Nanobody substitutions against orotate phosphoribosyltransferase

This site on orotate phosphoribosyltransferase from Allobranchiibius mixes aromatic and aliphatic side chains with acidic and basic ones, across helices, strands and loops. A binder has to cover the nonpolar surface without leaving charges or backbone groups buried and unpartnered. All structures and binding outcomes here come from computation, not measurement.

Target sequence: MEPDDLLSLMGARRGHFVFESGYHGDLWLDLDGMFAAPAQLASILNDLSRQIAAVGPDVVCGPMTGGALVAFAVATKLEVGFRWIYREQTPSGQGLFPYRYYLDAAGAELANQRVVVVDDVINAGSATRETLRLLREQHAIPVAVAALLTLGQAPEKLARDEGLDLVTLANAESPLWMPDHCPLCAADEPVTSA

Starting nanobody (VHH): QVQLQESGGGLVQAGGSLRLSCAASGSSSRIFFAGWYRQAPGKEREFVAAIFLEVYTLYADSVKGRFTISRDNAKNTVYLQMNSLKPEDTAVYYCAVIPAVSSRDMYWGQGTQVTVSS

Predicted structure:
Amino acid sequence: MEPDDLLSLMGARRGHFVFESGYHGDLWLDLDGMFAAPAQLASILNDLSRQIAAVGPDVVCGPMTGGALVAFAVATKLEVGFRWIYREQTPSGQGLFPYRYYLDAAGAELANQRVVVVDDVINAGSATRETLRLLREQHAIPVAVAALLTLGQAPEKLARDEGLDLVTLANAESPLWMPDHCPLCAADEPVTSA
Amino acid sequence: QVQLQESGGGLVQAGGSLRLSCAASGSSSRIFFAGWYRQAPGKEREFVAAIFLEVYTLYADSVKGRFTISRDNAKNTVYLQMNSLKPEDTAVYYCAVIPAVSSRDMYWGQGTQVTVSS
């Protein structure tokens, strides 16, 4: 699939954005809008499911929220197990991202199971890394990382560093900047409403 | 910031019913994921039920067929209908919400006590 076609489906906009992470960037995705009309996703979910089927997982696992939604759709289509992770801010956490991640307790057995980690969009890969850590703690066998869209080069590097295949429908550039290194701030570009 | 307020807990005899409510307020009026978890004394918090995409529901095996999760979009409220209650259902019940697909943060209520007497 061409990246621009997938980006259009995801309601992509270019501008000057400030994300919850504190980073600035120039690409906004309307994932809430995309998932509000899930029938429009049937073709891309079918494509992703076929590529994941070729890997041969017993379980698919995705981080809440978009990742878990995609993983659920894939698990339903492939008739495989489904698990998810979630996070919460720790009461004593004071850094930019003081989160603790948890694996749900209601899903398929994980010990010695082949697991594909599934997300809607992977950029920096923090949730993917935490998903892999939690799965390995349960003695699962991660075999691939999958997403509808990957941004930049970090997802491929993460998969390579973890010794896993990367399955993605498209890749697009989405630069991220710390506020004091943001070229859009330096050019006095006003922040775009998301 | 999402703030959650649970209500509807209490003491009930085995075989009875309770309906828990979780009202969401704050800067976001949308609920993309809502779930109920519970924690009995000396045990870890465990998943009970979840609803997402307004229609997809998941239940822990121990409550399947007895509990029903639902939501009222106009009131921004999530419900847990608990039927055929057992003493093993005794716990503090927590509501959890994720307000948007783009958010990964789960927000938690303070909990409501459910006690099922034999």
């Amino acid at each position: 699939m061409e990246p621009d076609d997938l980006l259009s489906l995801m309601g992509a906009r270019r501008g000057h954005f400030v994300f919850e992470s504190g980073y600035h960037g120039d690409l906004w995705l309307d994932l809430d809008g995309m998932f509000a009309a899930p029938a429009q996703l049937a073709s891309i979910l079918n494509d992703l499911s076929r590529q994941i089927a070729a890997v041969g997982p017993d379980v698919v696992c995705g981080p809440m929220t978009g990742g878990a939604l995609v993983a659920f759709a894939v698990a339903t289509k492939l008739e495989v197990g489904f698990r998810w992770i979630y996070r919460e801010q720790t009461p004593s956490g004071q850094g930019l991202f003081p989160y603790r991640y948890y694996l749900d307790a209601a899903g398929a057995e994980l010990a010695n199971q082949r697991v594909v980690v599934v997300d809607d969009v992977i950029n920096a890969g923090s949730a993917t890394r935490e998903t892999l850590r939690l799965l390995r703690e349960q003695h699962a066998i991660p075999v691939a990382v999958a997403a509808l869209l990957t941004l930049g080069q970090a997802p491929e590097k993460l998969a390579r560093d973890e010794g896993l295949d990367l399955v993605t429908l498209a890749n697009a550039e989405s630069p991220l900047w710390m506020p004091d290194h943001c070229p859009l701030c330096a050019a006095d570009e006003p922040v775009t409403s998301a | 910031q999402v703030q959650l307020q649970e209500s509807g807990g209490g003491l009930v005899q085995a075989g009875g019913s309770l309906r828990l409510s979780c009202a969401a307020s704050g800067s976001s009026s949308r609920i993309f994921f809502a779930g109920w978890y519970r924690q009995a004394p000396g045990k870890e918090r465990e998943f009970v039920a979840a609803i997402f995409l307004e229609v997809y529901t998941l239940y822990a095996d121990s409550v399947k067929g007895r509990f029903t999760i639902s939501r009222d979009n106009a009131k921004n409220t999530v419900y847990l209908q608990m039927n055929s209650l057992k003493p093993e259902d005794t716990a503090v019940y927590y509501c959890a919400v994720i307000p948007a697909v783009s958010s990964r943060d789960m927000y938690w209520g303070q909990g409501t006590q459910v006690t099922v007497s034999s």

Numbering is sequential along each chain rather than by an antibody scheme. In the starting model, the binder's CDR2 lies against target L69, F72, F82 and W84, its framework meets the target strand from W84 to E88, and its CDR3 reaches target D32, M64, T65, R87 and D119. Every substitution is in the binder, and each trial is made on, and compared with, the best design so far.

Trial 1. F32Y adds a hydroxyl to a CDR1 ring that only grazes target D32. If this substitution is made, the binder is predicted to bind about equally well. The tyrosine rests against target D32 and hydrogen bonds to its backbone, while binder F52 loses contact with target F72. The gain and loss may offset each other. The starting design stays.

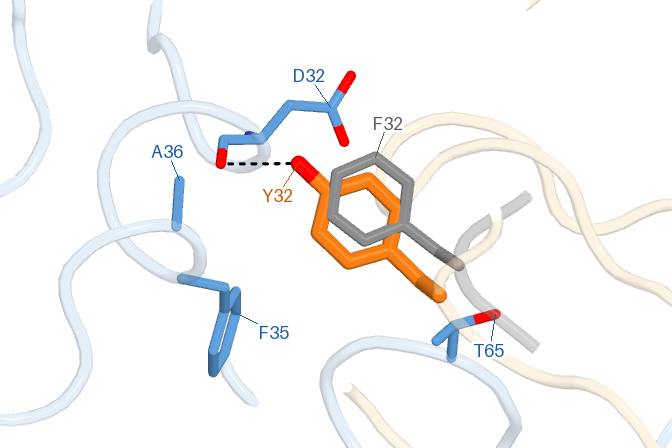
F32Y is shown with the old side chain in gray, the new one in orange, and target D32, F35, A36 and T65 in blue. In every panel, a dashed line is a polar contact in that particular model; the description keeps to bonds found in a majority of the models.

Trial 2. F52L puts an aliphatic side chain in place of a CDR2 ring that lies against target L69 and F72. Swapped into the best design so far, it leaves predicted binding essentially unaltered. The leucine has no consistent target contact, which suggests that the ring contributes little in this setting. The substitution is not kept.

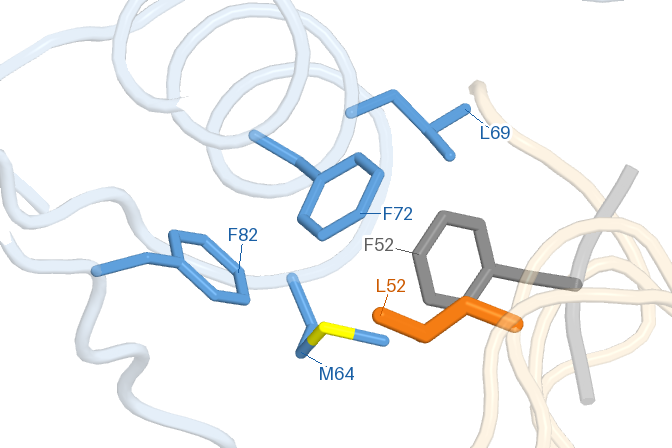
F52L is shown with target M64, L69, F72 and F82.

Trial 3. D105H replaces a CDR3 aspartate that forms a salt bridge with target R87. The binder is now expected to bind much as before. The histidine gives up the ion pair and settles against target Q89 and Y99. These contacts may compensate, or the salt bridge may be worth little once the cost of desolvating it is paid. The binder keeps D105.

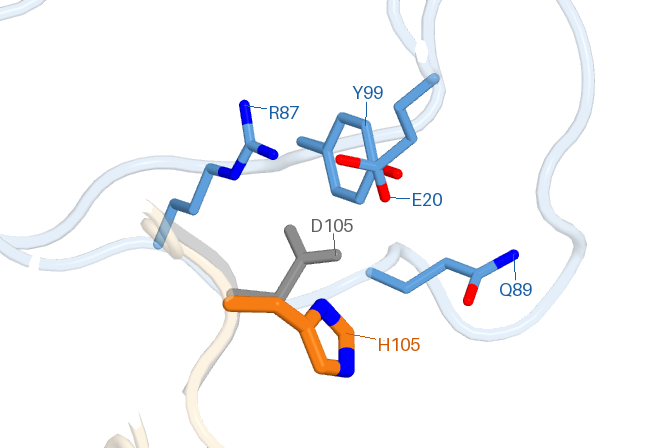
D105H is shown with target E20, R87, Q89 and Y99.

Trial 4. R30S shortens a CDR1 arginine that brushes target D32, and F52I replaces the ring lying on target L69 and F72. If both are made, the binder is predicted to bind worse. No reliable pose emerges, so contacts cannot explain the result. Isoleucine branches closer to the backbone than the tolerated leucine and may fit less easily, but its effect cannot be separated from that of R30S. Neither is kept.

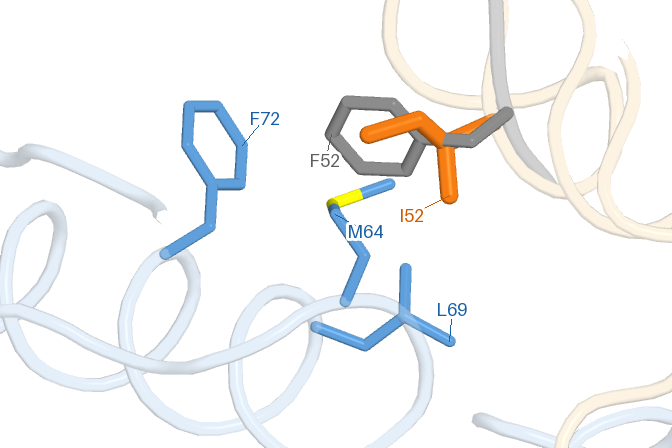
F52I is shown with target M64, L69 and F72.

Trial 5. R30K retains the positive charge near target D32. M106E replaces a CDR3 methionine that rests on target Y86 and shares a backbone hydrogen bond with target R87. Swapped in together, they severely impair predicted binding, and the binder cannot be placed with confidence. A carboxylate would be costly to bury against an aromatic ring, although the lysine may share responsibility. The starting design stays.

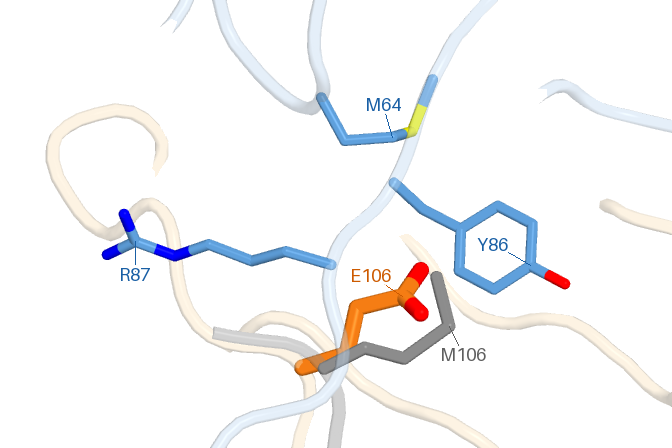
M106E is shown with target M64, Y86 and R87.

Trial 6. I98A trims a CDR3 side chain that touches target M64 down to a methyl group. The binder is now predicted to bind far more readily. The alanine sits against target T65, and new backbone-to-backbone hydrogen bonds join binder V101 to target G66 and binder S103 to target T65. Binder F32 also reaches target F35, while binder S102 loses its hydrogen bond to target D32. The smaller residue probably lets CDR3 settle close enough to pair with the target's main chain. This becomes the best design so far.

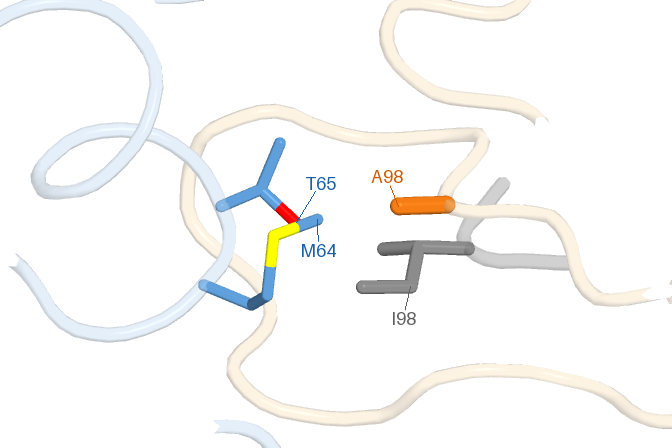
I98A is shown with target M64 and T65.

Trial 7. A98V enlarges the residue beside target T65. R104G removes a CDR3 arginine that contacts target P63, R87 and A127, hydrogen bonds to the backbone of target M64 and forms a salt bridge with target D119. If both are made, the binder is expected to bind worse. The valine still touches target T65, but the glycine makes only glancing contacts. The backbone pairing gained in trial 6 disappears, as does the packing of binder W108 against target E88. Renewed bulk at 98 and the missing arginine are both plausible causes. Neither substitution is kept.

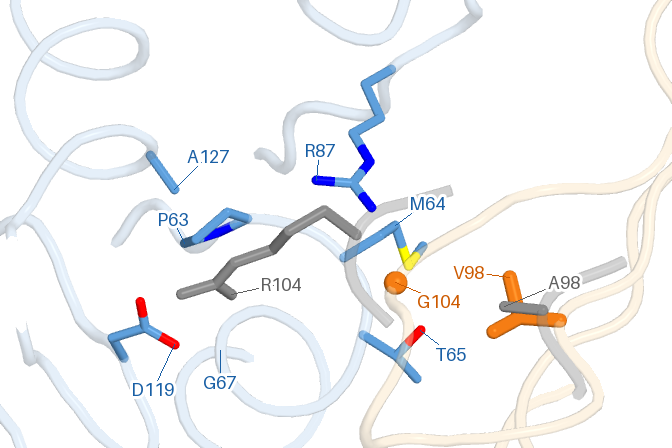
R104G and A98V are shown with target P63, M64, T65, G67, R87, D119 and A127.

Trial 8. Y56N replaces a CDR2 ring that leans on target F72, and A98G removes the methyl next to target T65. Introduced into the best design so far, the pair sharply weakens computed binding. There is no trustworthy pose to inspect. Both substitutions remove nonpolar surface, and glycine may also loosen CDR3, but their separate effects are unknown. The binder keeps Y56 and A98.

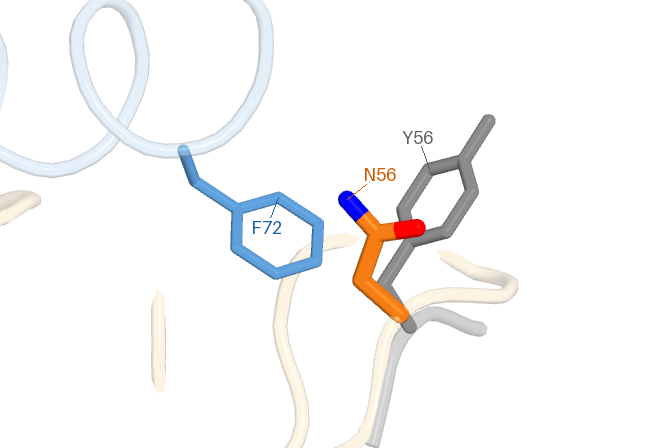
Y56N, laid onto the earlier design's pose, is shown with target F72.

Trial 9. F52L returns, this time with M106F. Binder F52 currently touches target L69, F72 and F82, and binder M106 touches target M64 and Y86. With both replaced, the binder is predicted to bind more readily. The leucine holds on to target L69 and F72, and the phenylalanine keeps the methionine's partners. Binder D105 gains packing against target R87, while binder R104 loses target A127. A rigid ring may suit target M64 and Y86 better than a flexible chain does. However, the neutral result for F52L predates I98A, so the credit belongs to the pair. Both are carried forward.

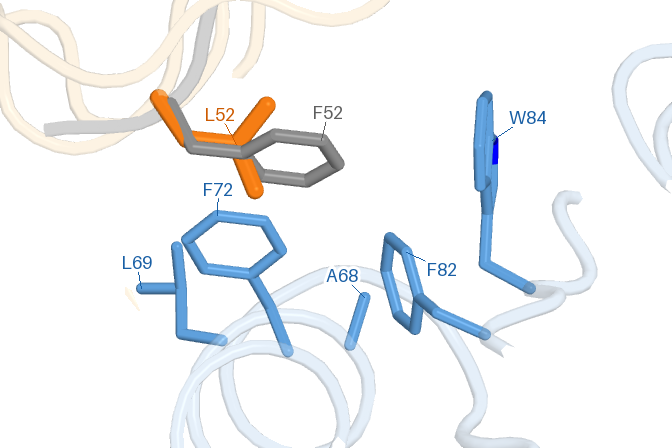
F52L is shown with target A68, L69, F72, F82 and W84.

Trial 10. F33L replaces a CDR1 ring set against target M64 and W84. S103W puts an indole on the CDR3 residue that bonds to target T65 through the backbone. If both are made, the binder is predicted to bind far worse. Its placement is too uncertain to give contacts. Tryptophan may crowd the closely fitted loop, leucine may cover the nonpolar patch less well, or both. Neither is kept.

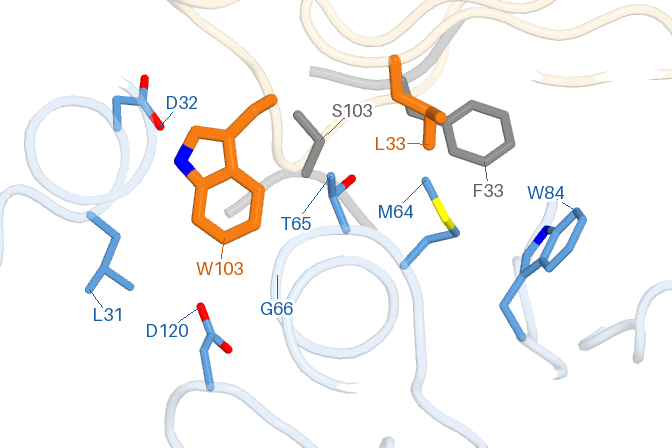
S103W and F33L, laid onto the earlier design's pose, are shown with target L31, D32, M64, T65, G66, W84 and D120.

Trial 11. L58F enlarges a CDR2 leucine nestled among target F72, F82 and W84. Swapped in alone, it impairs predicted binding. The phenylalanine touches target F72 and F82 but no longer W84. The ring probably fits this space less well, even though its neighbors are aromatic. The binder keeps L58.

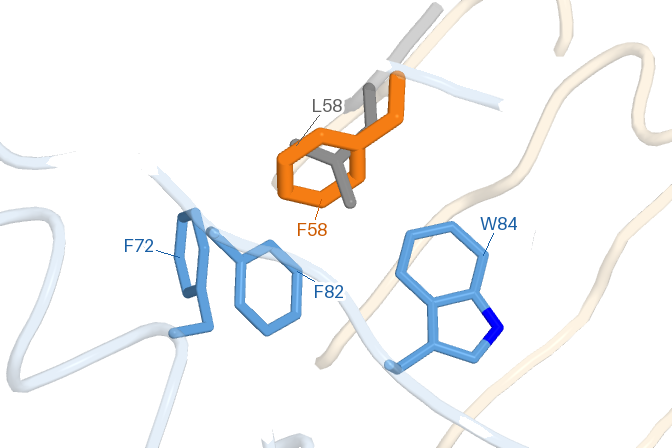
L58F is shown with target F72, F82 and W84.

Trial 12. L58S puts a small polar residue at the same aromatic cluster, and S103Q lengthens the residue bonded to target T65. Modelled binding is now about as before. The glutamine preserves the backbone hydrogen bonds, while the serine leaves the cluster and only skims target A106. Nearby, binder V55 gains target F72, binder Y56 gains target F82, and binder F47 trades target W84 for A105. Binder F32 and A98 lose target L69 and T65, respectively. Repacking by neighbors may make up for the missing leucine. The pair is not kept.

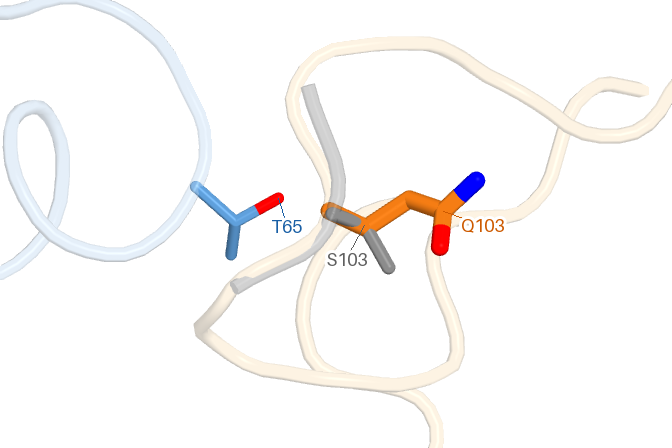
S103Q is shown with target T65.

Trial 13. I31L in CDR1 and V55T in CDR2 alter residues that have no persistent contact with the target. If both are made, the binder is predicted to bind better. Neither new residue makes steady contact either, so the contacts do not explain the gain. An effect on loop shape is possible. Both are carried forward.

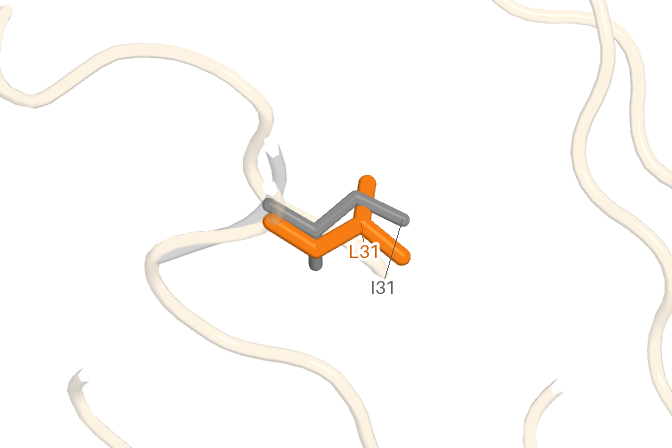
I31L is shown, with no target residue close enough to be drawn.

Trial 14. R30K replaces an arginine that now rests on target A36, and L53P replaces a CDR2 leucine touching target F35 and L69. Placed in the best design so far, they weaken predicted binding. The lysine scarcely reaches target A36, the proline retains only target L69, and binder L52 loses a contact it had acquired with target F82. Binder E54 gains target P38, and binder R104 gains a backbone hydrogen bond with target R87. Proline may disturb CDR2 packing, although R30K could also contribute. Neither is kept.

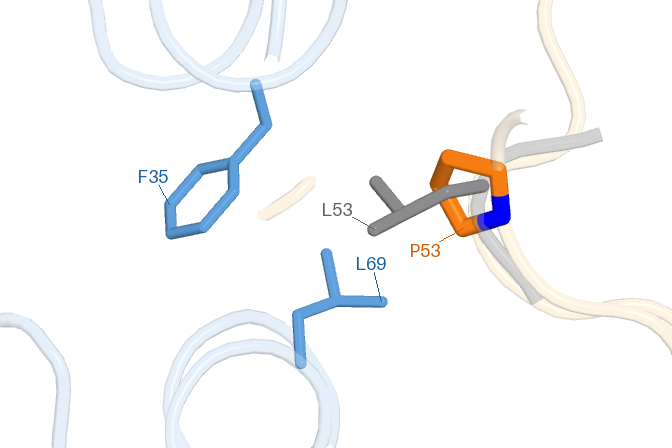
L53P is shown with target F35 and L69.

Trial 15. R30N changes the same arginine beside target A36, and A100R extends a CDR3 alanine that lightly touches target D32 and T65. The binder is now expected to bind about as it did. The asparagine has no lasting target contact, while the new arginine forms a salt bridge with target D32. The ion pair may merely repay its desolvation cost or balance the lost contact. The best design so far is unchanged.

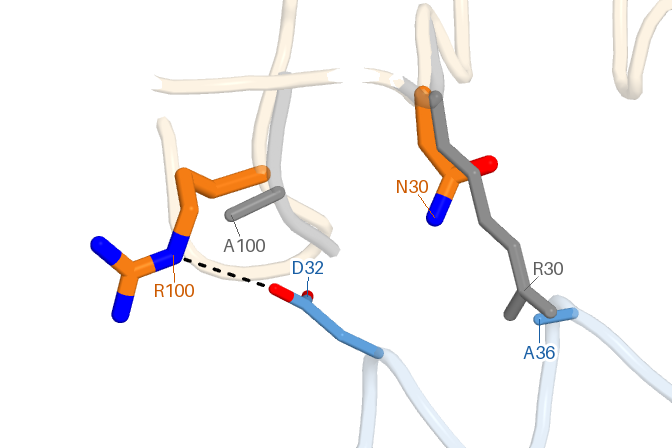
A100R and R30N are shown with target D32 and A36.

Trial 16. F33V shrinks the residue on target M64 and W84. V101R replaces a CDR3 valine that sits against target L31, D32 and F35 and makes backbone hydrogen bonds with target D32 and G66. Swapped in together, they greatly impair computed binding. Binder V33 keeps the ring's partners. Binder R101 gains a salt bridge with target D120 but loses the bond to target G66. Binder R104 loses its salt bridge with target D119 and lies near the like charge of target R87, while binder L52 and L58 lose target F82 and W84, respectively. Accommodating the arginine may upset the surrounding charge network, though the smaller residue at 33 may also matter. Neither is kept.

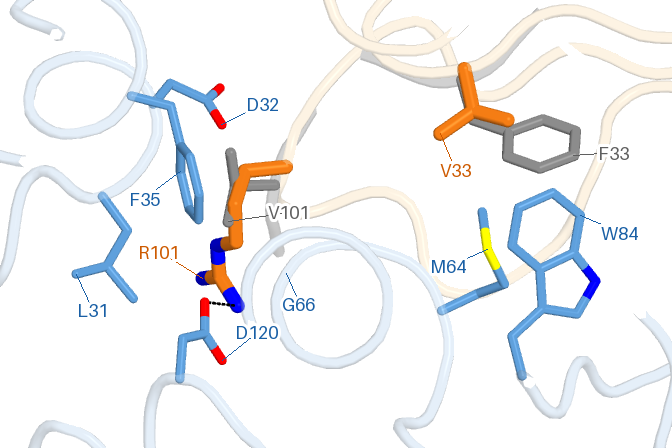
V101R and F33V are shown with target L31, D32, F35, M64, G66, W84 and D120.

The overall best design comes from trial 13 and carries I31L, F52L, V55T, I98A and M106F. It is predicted to bind far better than the starting nanobody, and its interface is modelled with confidence.

Final sequence: QVQLQESGGGLVQAGGSLRLSCAASGSSSRLFFAGWYRQAPGKEREFVAAILLETYTLYADSVKGRFTISRDNAKNTVYLQMNSLKPEDTAVYYCAVAPAVSSRDFYWGQGTQVTVSS

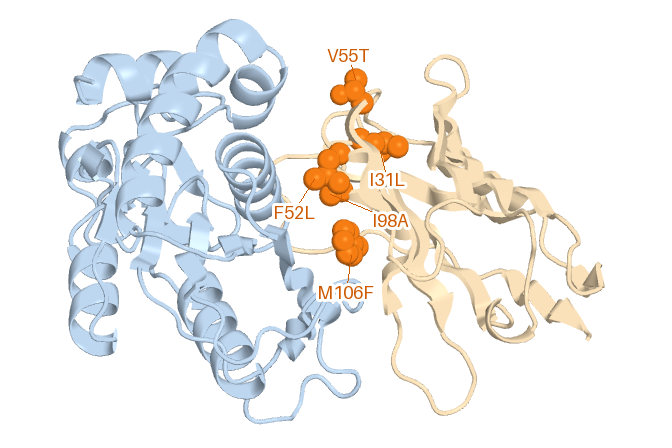
The whole final complex is shown with the target in pale blue, the binder in pale orange and the side chains that differ from the start as orange spheres.

Against this target, the predictions favor a CDR3 that pairs its backbone with target T65 and G66. Alanine at binder position 98 has the clearest support, since it gives a large predicted gain on its own. Around it, the favored binder has V101 against target L31 and F35, R104 paired with target D119, and F106 on target M64 and Y86. Elsewhere, binder F33 covers target M64 and W84, and binder L52, L53, Y56 and L58 spread over the nonpolar surface around target L69, F72 and F82. Most of these preferences rest on paired substitutions, as does the unexplained benefit of binder L31 and T55. The framework contacts made by binder Y37, R45, F47 and W108 remain untested.

The predictions disfavor isoleucine at binder position 98 and phenylalanine at 58. Less certainly, because the changes come in pairs, they disfavor glycine at 98 or 104, arginine at 101, glutamate at 106, tryptophan at 103, isoleucine at 52, proline at 53, lysine or serine at 30, and loss of the ring at 33 or 56. An added hydrogen bond or salt bridge to target D32 brings no clear predicted gain. Overall, the predictions favor close backbone pairing and nonpolar side chains sized to their space over extra polar side-chain contacts.